Interviewer: The site is a largely helical surface where greasy side chains lie between charges of both signs, so a binder has to cover the former while accommodating the latter. It belongs to a MalT-like TPR region domain-containing protein from Tulasnella calospora MUT 4182.

The target sequence is: MIDSKAEQLYIQSRDLYSGIGDQFGLTQSVWALGEVYWKRKEYSKAEESYIQSRDLYSRIGNQLGLAQSVNALGDVKDIIELETGPFLTNMSWNLGLLHSKQAQYEEAERLVRQASPIYGELGLKERIADCDNLLATICRSREQSLPPGT

The starting minibinder is: QSAREFLRDLLDDLSSEQLLRLFERLFRKFRALGLTDPFERFMNYMVKFRIYGEDDDDDYDFDDFDDFFDNFDPDDLRDIFDSVREIADEVRQ

Co-folded model of the target and the binder:
């Protein structure tokens, strides 16, 4: 795991290159900070650094560095999209559990059945089992609340 | 008024579909803007801890919900709640 020591050294490098007017060195230091934040999964800081390196590479006319920075920004966006699906699935599960506890069984079942196949796609076996168990509880609760002969 | 009570009062009239749209828009907004640590922690909290009705049921660390908001800078907390209110108003339409 890259630690705060690497960050501090790249900040120093950035400031030194800026002080002597070396725009290429400055830009490479800003890019390196983006890579530190990316590897630490600090995606908001990584994005800030990659925006800065994109703009700096553009100003100095370095097309390869510009392309690399744009690619890195795309990777940050892809991570956000990749995280959004599982986040919403967990929220659907949480709402399903809440509705089940409030005896709102039709809505609870709908929300759990919305989450369950996505947990299957993600390979999250414990969550699949949780969904199956809750659906069984909901089914038993709905049968107990139905009139005889329905 | 506690943060949990504030959020419950603000969101209590939303359907599950409206809530899911609100949560998606909040998640995308905070992640796309590259917002600072307080917003990221709030979004992670919403994934891990429910904000509605389940205070101590299966999660013995629900005190983390109250501690989470107690340590926020009031200006950051205001910005979070303003965003929740704005998006809640939009999904109500």
């Amino acid at each position: 795991m890259i630690d705060s020591k690497a960050e501090q050294l790249y900040i120093q490098s950035r400031d030194l290159y800026s002080g002597i007017g070396d725009q290429f060195g400055l830009t490479q230091s800003v890019w390196a900070l983006g890579e530190v934040y990316w590897k630490r999964k600090e995606y908001s800081k990584a994005e800030e650094s990659y925006i800065q390196s994109r703009d700096l590479y553009s100003r100095i006319g370095n097309q390869l560095g510009l392309a690399q920075s744009v690619n890195a920004l795309g990777d940050v966006k892809d991570i956000i999209e990749l995280e959004t699906g599982p986040f919403l699935t967990n929220m659907s599960w949480n709402l399903g559990l809440l509705h089940s506890k409030q005896a709102q069984y039709e809505e609870a079942e709908r929300l759990v059945r919305q989450a369950s196949p996505i947990y299957g796609e993600l390979g999250l076996k414990e969550r699949i089992a949780d969904c199956d168990n809750l659906l069984a509880t909901i089914c038993r609760s709905r049968e107990q609340s139905l009139p005889p002969g329905t | 008024q506690s943060a949990r009570e504030f959020l419950r009062d603000l969101l209590d009239d939303l359907s599950s579909e409206q809530l899911l749209r609100l949560f998606e828009r909040l998640f995308r907004k905070f992640r796309a803007l590259g917002l600072t640590d307080p917003f990221e922690r709030f979004m992670n909290y919403m994934v891990k801890f429910r904000i509605y009705g389940e205070d101590d049921d299966d999660d013995y660390d629900f005190d983390d919900f109250d501690d989470f908001f107690d340590n926020f800078d009031p200006d950051d907390l205001r910005d979070i709640f303003d965003s929740v209110r704005e998006i809640a108003d939009e999904v109500r339409q």

How do they meet?

Designer: Mainly through the binder's second helix, with help from its third. All structures and binding effects here are computed predictions, not measurements. Mutations are always in the binder, and each mutant is compared with the reference, the best design so far.

Interviewer: What happens with Ser16Glu and Phe23Leu?

Designer: The mutant ranks lower and has no reliable pose. In the reference, Ser16 hydrogen-bonds to the target's His99 and Glu107, while Phe23 rests against its Phe87 and Met91. Glutamate may repel Glu107, and leucine offers less surface than the ring.

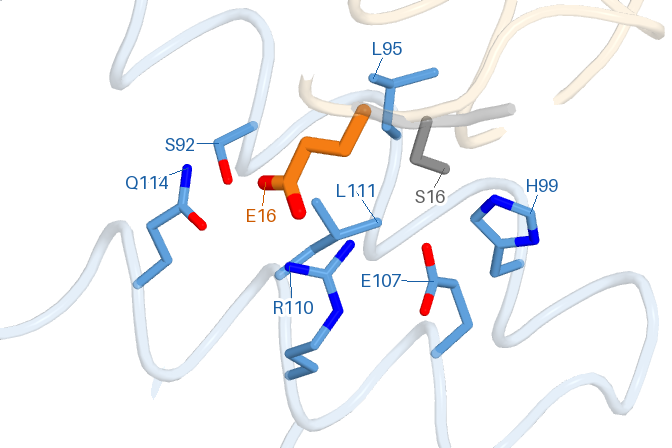
Ser16Glu on the reference pose near target His99, Glu107 and Leu111, with the old side chain gray, the new one orange and target residues blue. Each close-up shows one of several predicted models, with close polar atoms joined by dashes; the description keeps to bonds found in a majority of the models.

Interviewer: And Phe27Leu with Val47Tyr?

Designer: Predicted binding is much weaker, with no dependable placement. Both original residues touch the target's Phe87, and Phe27 also covers its Glu83 and Thr84. Shrinking one while enlarging the other may spoil the fit around that ring.

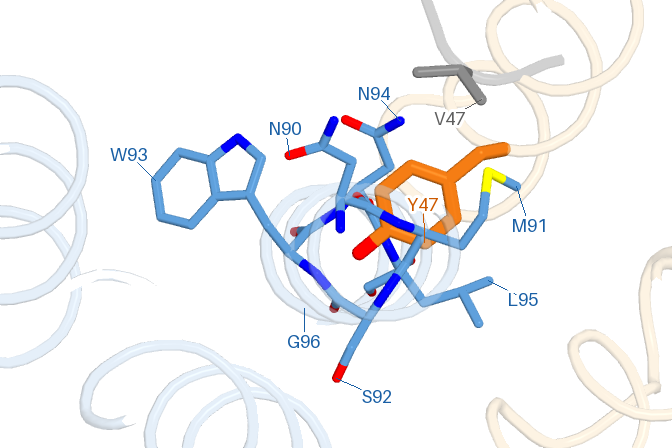
Val47Tyr on the reference pose near target Met91, Asn94 and Leu95.

Interviewer: What about Glu17Tyr and Leu20Asp?

Designer: They bring a predicted loss, and the pose is uncertain. Tyrosine cannot reproduce Glu17's salt bridge to the target's Arg110. Leu20 nestles against target Met91, Ser92 and Leu95, where burying a carboxylate would probably be costly.

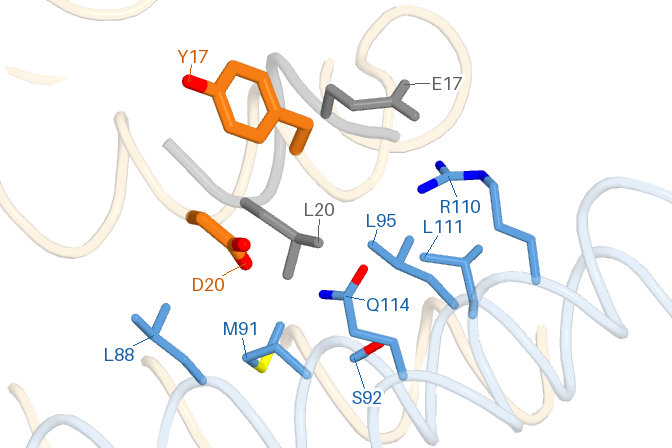
Leu20Asp and Glu17Tyr on the reference pose near target Met91, Leu95 and Arg110.

Interviewer: Suppose we take Ser16Ile with Phe23Gln?

Designer: That mutant ranks far lower and cannot be placed with confidence. Isoleucine lacks the hydroxyl that serine offers the target's His99, and glutamine brings a polar amide to its greasy Phe87 and Met91. Either could be responsible.

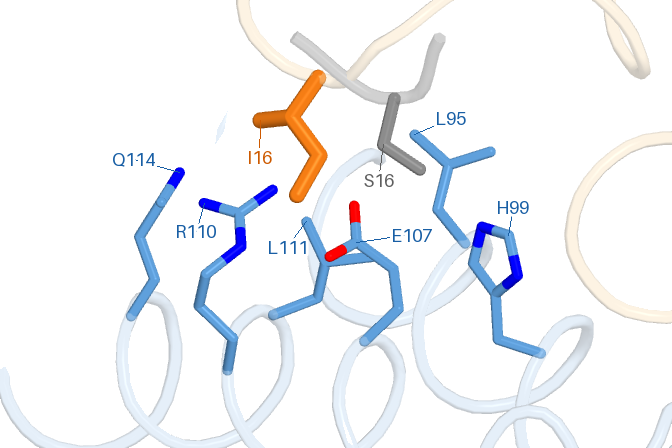
Ser16Ile on the reference pose near target His99, Glu107 and Leu111.

Interviewer: How do Glu17Lys and Leu20Ile fare?

Designer: This is expected to be a weaker binder, though its pose is unreliable. Lysine replaces attraction to the target's Arg110 with likely repulsion. Isoleucine stays hydrophobic, but branches near the backbone and may fit less well against target Met91 and Leu95.

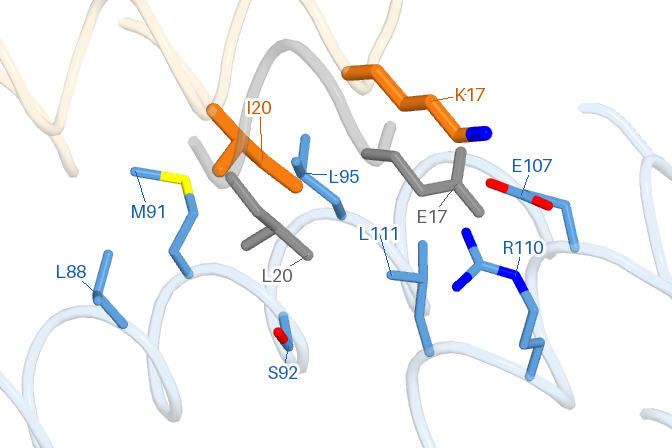
Leu20Ile and Glu17Lys with target Met91, Leu95 and Arg110.

Interviewer: And Glu17Asp with Arg28Lys?

Designer: The pair is predicted to stabilize the complex, and this mutant becomes the reference. Both charges survive: Asp17 still pairs with the target's Arg110, and Lys28 with its Glu81. Lys28 also lays its chain against target Ile80 and Thr84, while the binder's Asn44 gains a hydrogen bond to target Asn94. Extra packing with intact salt bridges may explain it, though neither mutation is isolated.

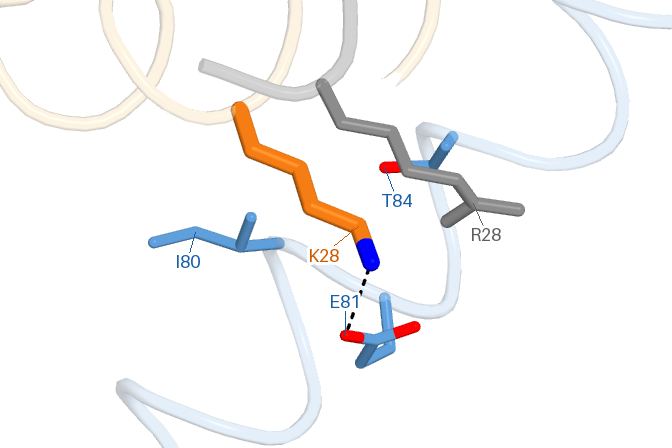
Arg28Lys with target Ile80, Glu81 and Thr84, the old binder overlaid on the new pose.

Interviewer: What do Val47Met and Phe69Leu do?

Designer: They give a predicted gain, and both carry forward. Val47 by now touches the target's Asn94, Leu95 and Leu98; the longer, flexible methionine keeps those and reaches Met91 too. Position 69, in the fourth helix, has no lasting target contact either way. Methionine is the more obvious explanation, but leucine could act through the binder's fold.

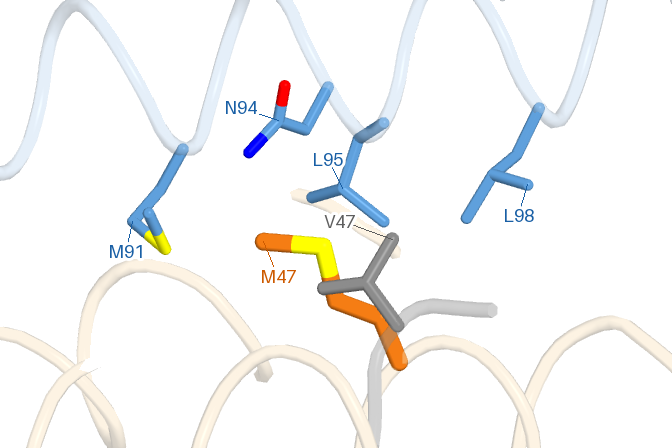
Val47Met with target Met91, Asn94, Leu95 and Leu98.

Interviewer: What about Arg31Val and Pro38Glu?

Designer: The mutant ranks far lower. Valine keeps contact with the target's Ile80 and adds Tyr43, but gives up arginine's salt bridge to Glu83. The binder's Lys28 loses its packing, and Ala32 loses a backbone hydrogen bond to target Ser44, suggesting this end sits less snugly. Neither residue at 38 steadily touches the target.

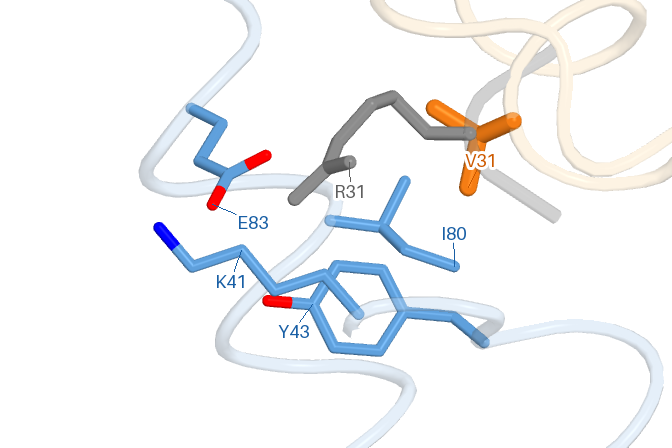
Arg31Val with target Tyr43, Ile80 and Glu83.

Interviewer: And Arg31Val and Pro38Glu together with Phe27Met?

Designer: Predicted binding is stronger than the reference's, so all three carry forward. Met27 keeps phenylalanine's contacts with the target's Glu83, Thr84 and Phe87. Val31 now touches Glu83 as well as Tyr43 and Ile80, and the binder's Ala32 adds a backbone hydrogen bond to target Tyr43. Only Phe27Met separates this mutant from the previous one, so it makes the difference in this background. Perhaps a flexible chain lets the helix settle where a rigid ring does not.

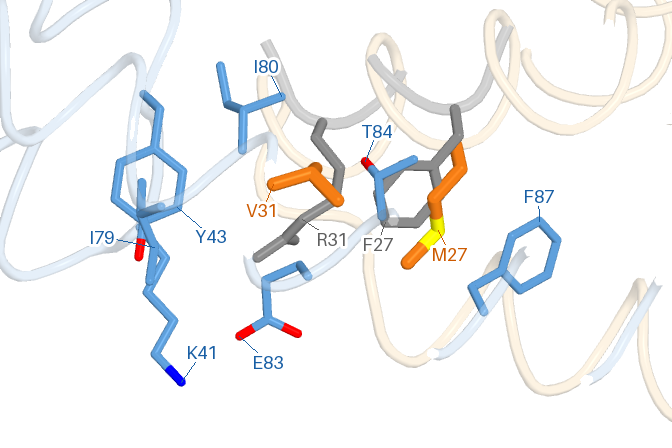
Arg31Val and Phe27Met with target Tyr43, Ile80, Glu83, Thr84 and Phe87.

Interviewer: How about Asp9Ser, Val31Phe and Asp37Glu?

Designer: Together they are predicted to destabilize the complex greatly. Phe31 only grazes the target's Ser44 and Glu83, abandoning valine's packing on Tyr43 and Ile80, and the binder's Met27 loses Glu83. The ring may be too bulky here. Positions 9 and 37 make no steady target contact, but could contribute indirectly.

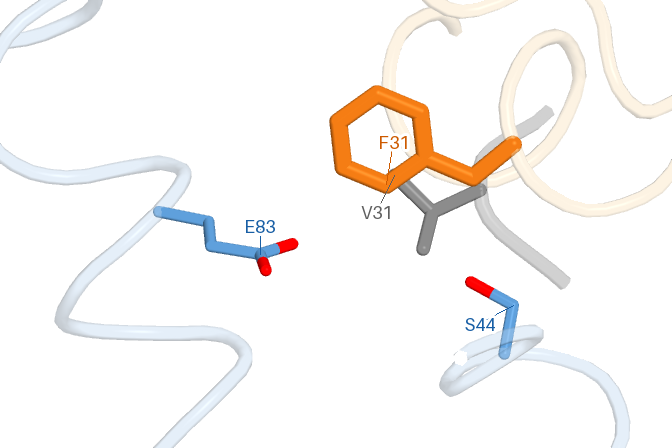
Val31Phe with target Ser44 and Glu83, the old binder overlaid on the new pose.

Interviewer: What follows from Ala32Val and Phe39Tyr?

Designer: A predicted loss, with a shifted pose. Ala32's backbone hydrogen bonds to the target's Tyr43 and Ser44 disappear, and valine meets its Trp38 instead. Tyr39 keeps target Phe87 and adds Leu82, but the binder's Phe23 and Met27 both leave Phe87. The new contacts apparently fail to repay the old.

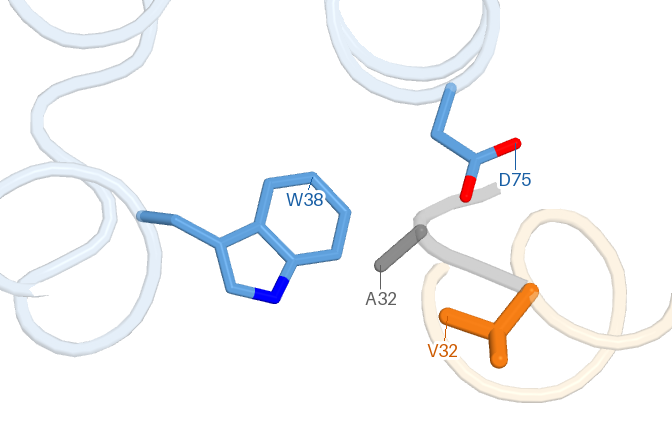
Ala32Val with target Trp38 and Asp75, the old binder overlaid on the new pose.

Interviewer: And Ala32Asn with Arg50Gln?

Designer: This one ranks lower. Asn32 retains the backbone bond to the target's Ser44 but loses the one to Tyr43. Gln50 hardly reaches target Leu98, which arginine packs against, presumably because glutamine is shorter.

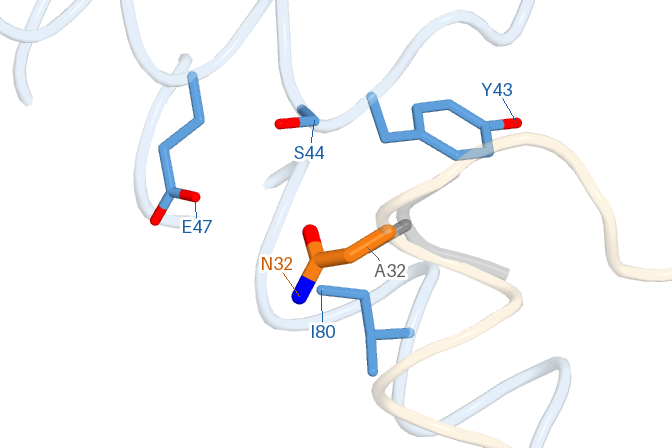
Ala32Asn with target Tyr43, Ser44 and Ile80.

Interviewer: What about Leu19Arg and Arg50Asp?

Designer: Expect a much weaker binder. Leu19 covers the target's Leu95 and Arg50 its Leu98, whereas neither replacement holds a steady contact. A charged group is a poor match for Leu95, and aspartate lacks the long hydrocarbon stretch that lets arginine lean on a leucine.

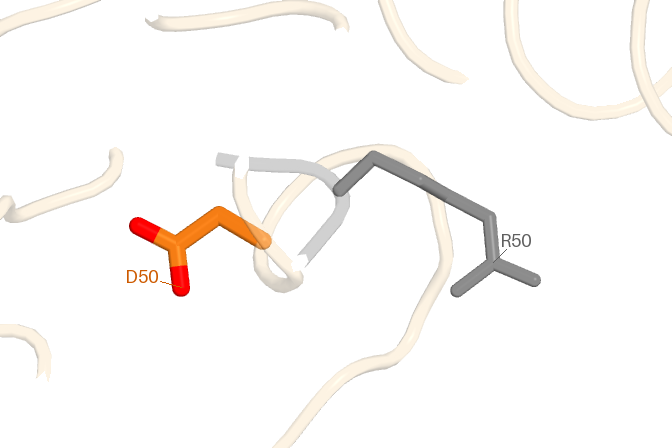
Arg50Asp, the old binder overlaid on the new pose, with no target residue close enough to draw.

Interviewer: How do Lys28Thr and Ile51Trp compare?

Designer: Predicted binding is far weaker, and no trustworthy pose emerges. Threonine cannot supply Lys28's salt bridge to the target's Glu81. Ile51 sits among target Asn94, Leu97, Leu98 and Lys101, where tryptophan may be too large.

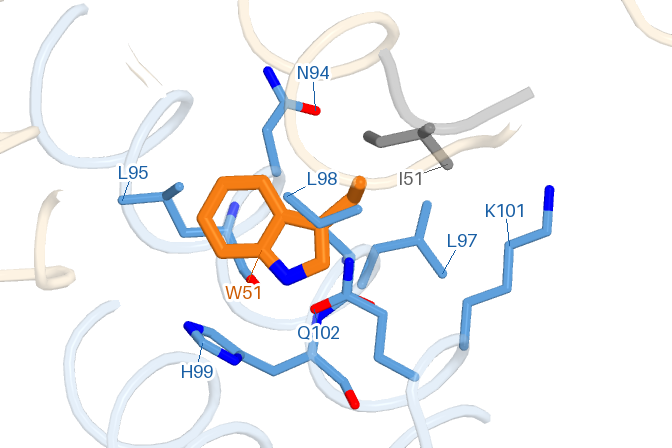
Ile51Trp on the reference pose near target Asn94, Leu97, Leu98 and Lys101.

Interviewer: And Ala32Gly, Phe39Met and Arg50Ala?

Designer: The mutant ranks lower. Gly32 preserves the backbone bonds and adds another to the target's Ser44, and Met39 still touches its Phe87. However, Ala50 no longer reaches target Leu98, and the binder's Phe23 loses Phe87. Lost packing may outweigh the extra bond, and glycine may also loosen the helix.

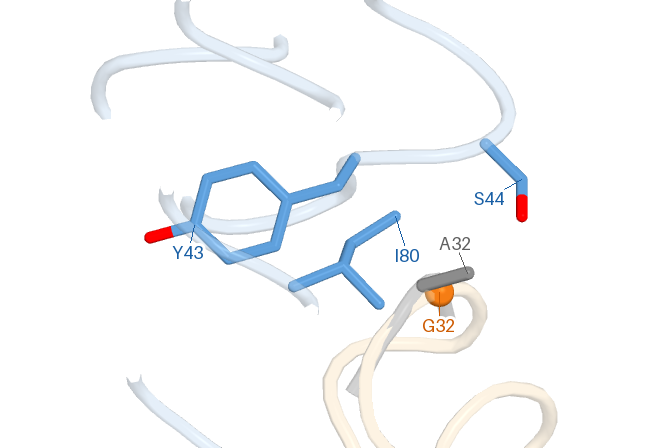
Ala32Gly with target Tyr43, Ser44 and Ile80.

Interviewer: What of Leu19Thr, Met27Thr and Tyr52His?

Designer: They produce a large predicted loss. Thr19 gives up the target's Leu95 and merely brushes Met91. Thr27 keeps target Thr84 but loses Glu83 and Phe87, and His52 drops tyrosine's faint contacts with target Leu97 and Lys101. The short, polar threonines probably leave hydrophobic surface uncovered.

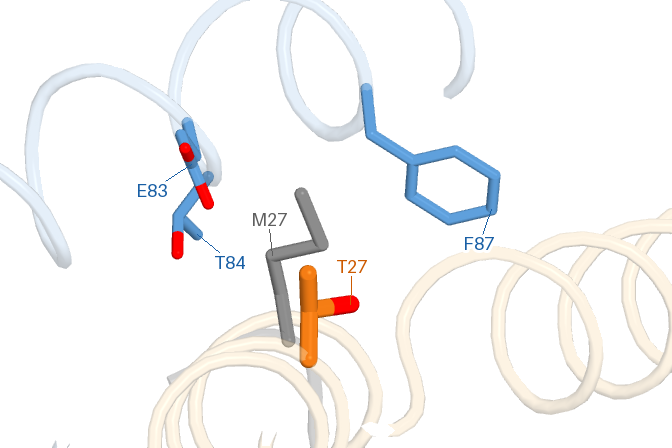
Met27Thr with target Glu83, Thr84 and Phe87.

Interviewer: And Leu33Phe with Glu40Asp?

Designer: That mutant ranks far lower. Leu33 only skims the target's Lys41 and Glu42, and phenylalanine skims just Lys41. Asp40 escapes glutamate's proximity to the like-charged target Glu83 and grazes Phe87, while the binder's Ile51 loses target Leu97. These modest changes do not explain so large a drop.

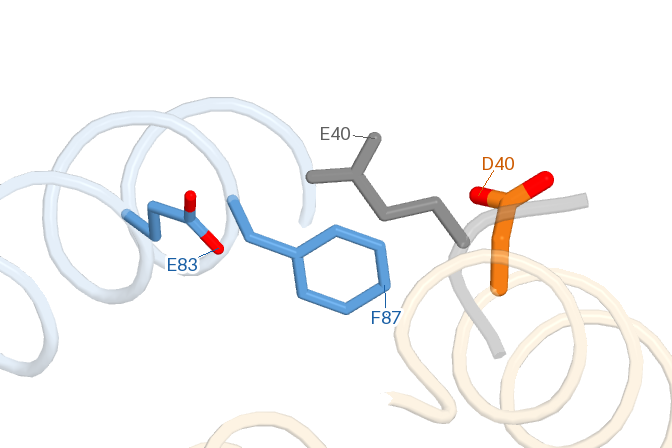
Glu40Asp with target Glu83 and Phe87.

Interviewer: What happens with Gly34Leu and Ile51Asn?

Designer: They are predicted to destabilize the complex severely, and the pose moves. Gly34, in a loop, makes a backbone hydrogen bond to the target's Lys41 that leucine loses, perhaps because the turn needs glycine's freedom. Polar Asn51 retains none of isoleucine's packing around target Leu97 and Leu98.

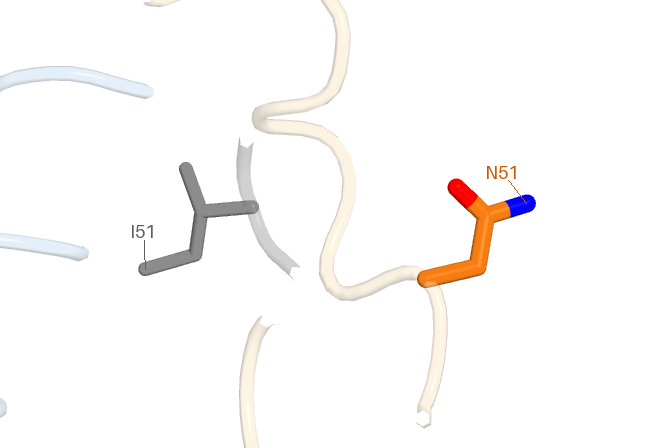
Ile51Asn, the old binder overlaid on the new pose, with no target residue close enough to draw.

Interviewer: Which design comes out best overall?

Designer: The one carrying Glu17Asp, Phe27Met, Arg28Lys, Arg31Val, Pro38Glu, Val47Met and Phe69Leu. It ranks far higher than the start, with a confidently predicted interface.

Its sequence is: QSAREFLRDLLDDLSSDQLLRLFERLMKKFVALGLTDEFERFMNYMMKFRIYGEDDDDDYDFDDFDDFLDNFDPDDLRDIFDSVREIADEVRQ

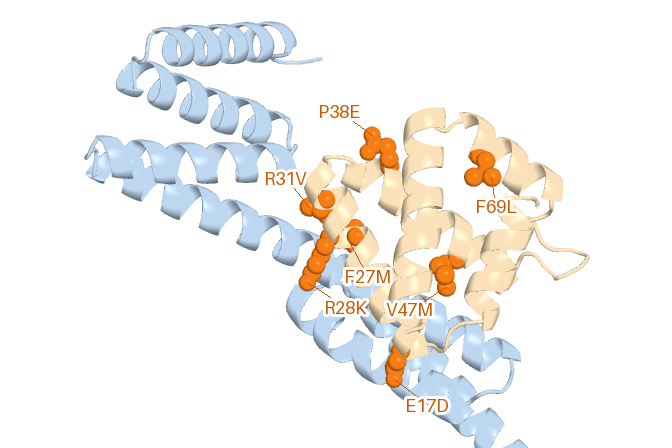
The final complex, with the target pale blue, the binder pale orange and side chains that differ from the start as orange spheres.

Interviewer: So what does this target want from a binder?

Designer: The predictions favor continuous hydrophobic cover over the target's Phe87, Met91, Leu95 and Leu98. The binder supplies it through Leu19, Leu20, Phe23 and Met27 on its second helix, and Phe39, Met43, Met47 and Ile51 on its third, helped by the long chain of Arg50. Compact Val31 suits target Tyr43 and Ile80, provided it comes with flexible Met27.

Around that core, they favor complementary polar groups: the binder's Asp17 facing target Arg110, Lys28 facing Glu81, Asp55 facing Lys101, and Ser16 bonding to His99. Small binder residues at 32 and 34 appear to let the backbone pair with target Lys41, Tyr43 and Ser44.

They disfavor short polar or charged replacements in the core, reversed charge at binder position 17, shorter side chains at 50, and bulky rings at 31, 47 or 51. Because the mutations come in groups, these single-position preferences are inferences, and a mutation's predicted value can depend on its neighbors.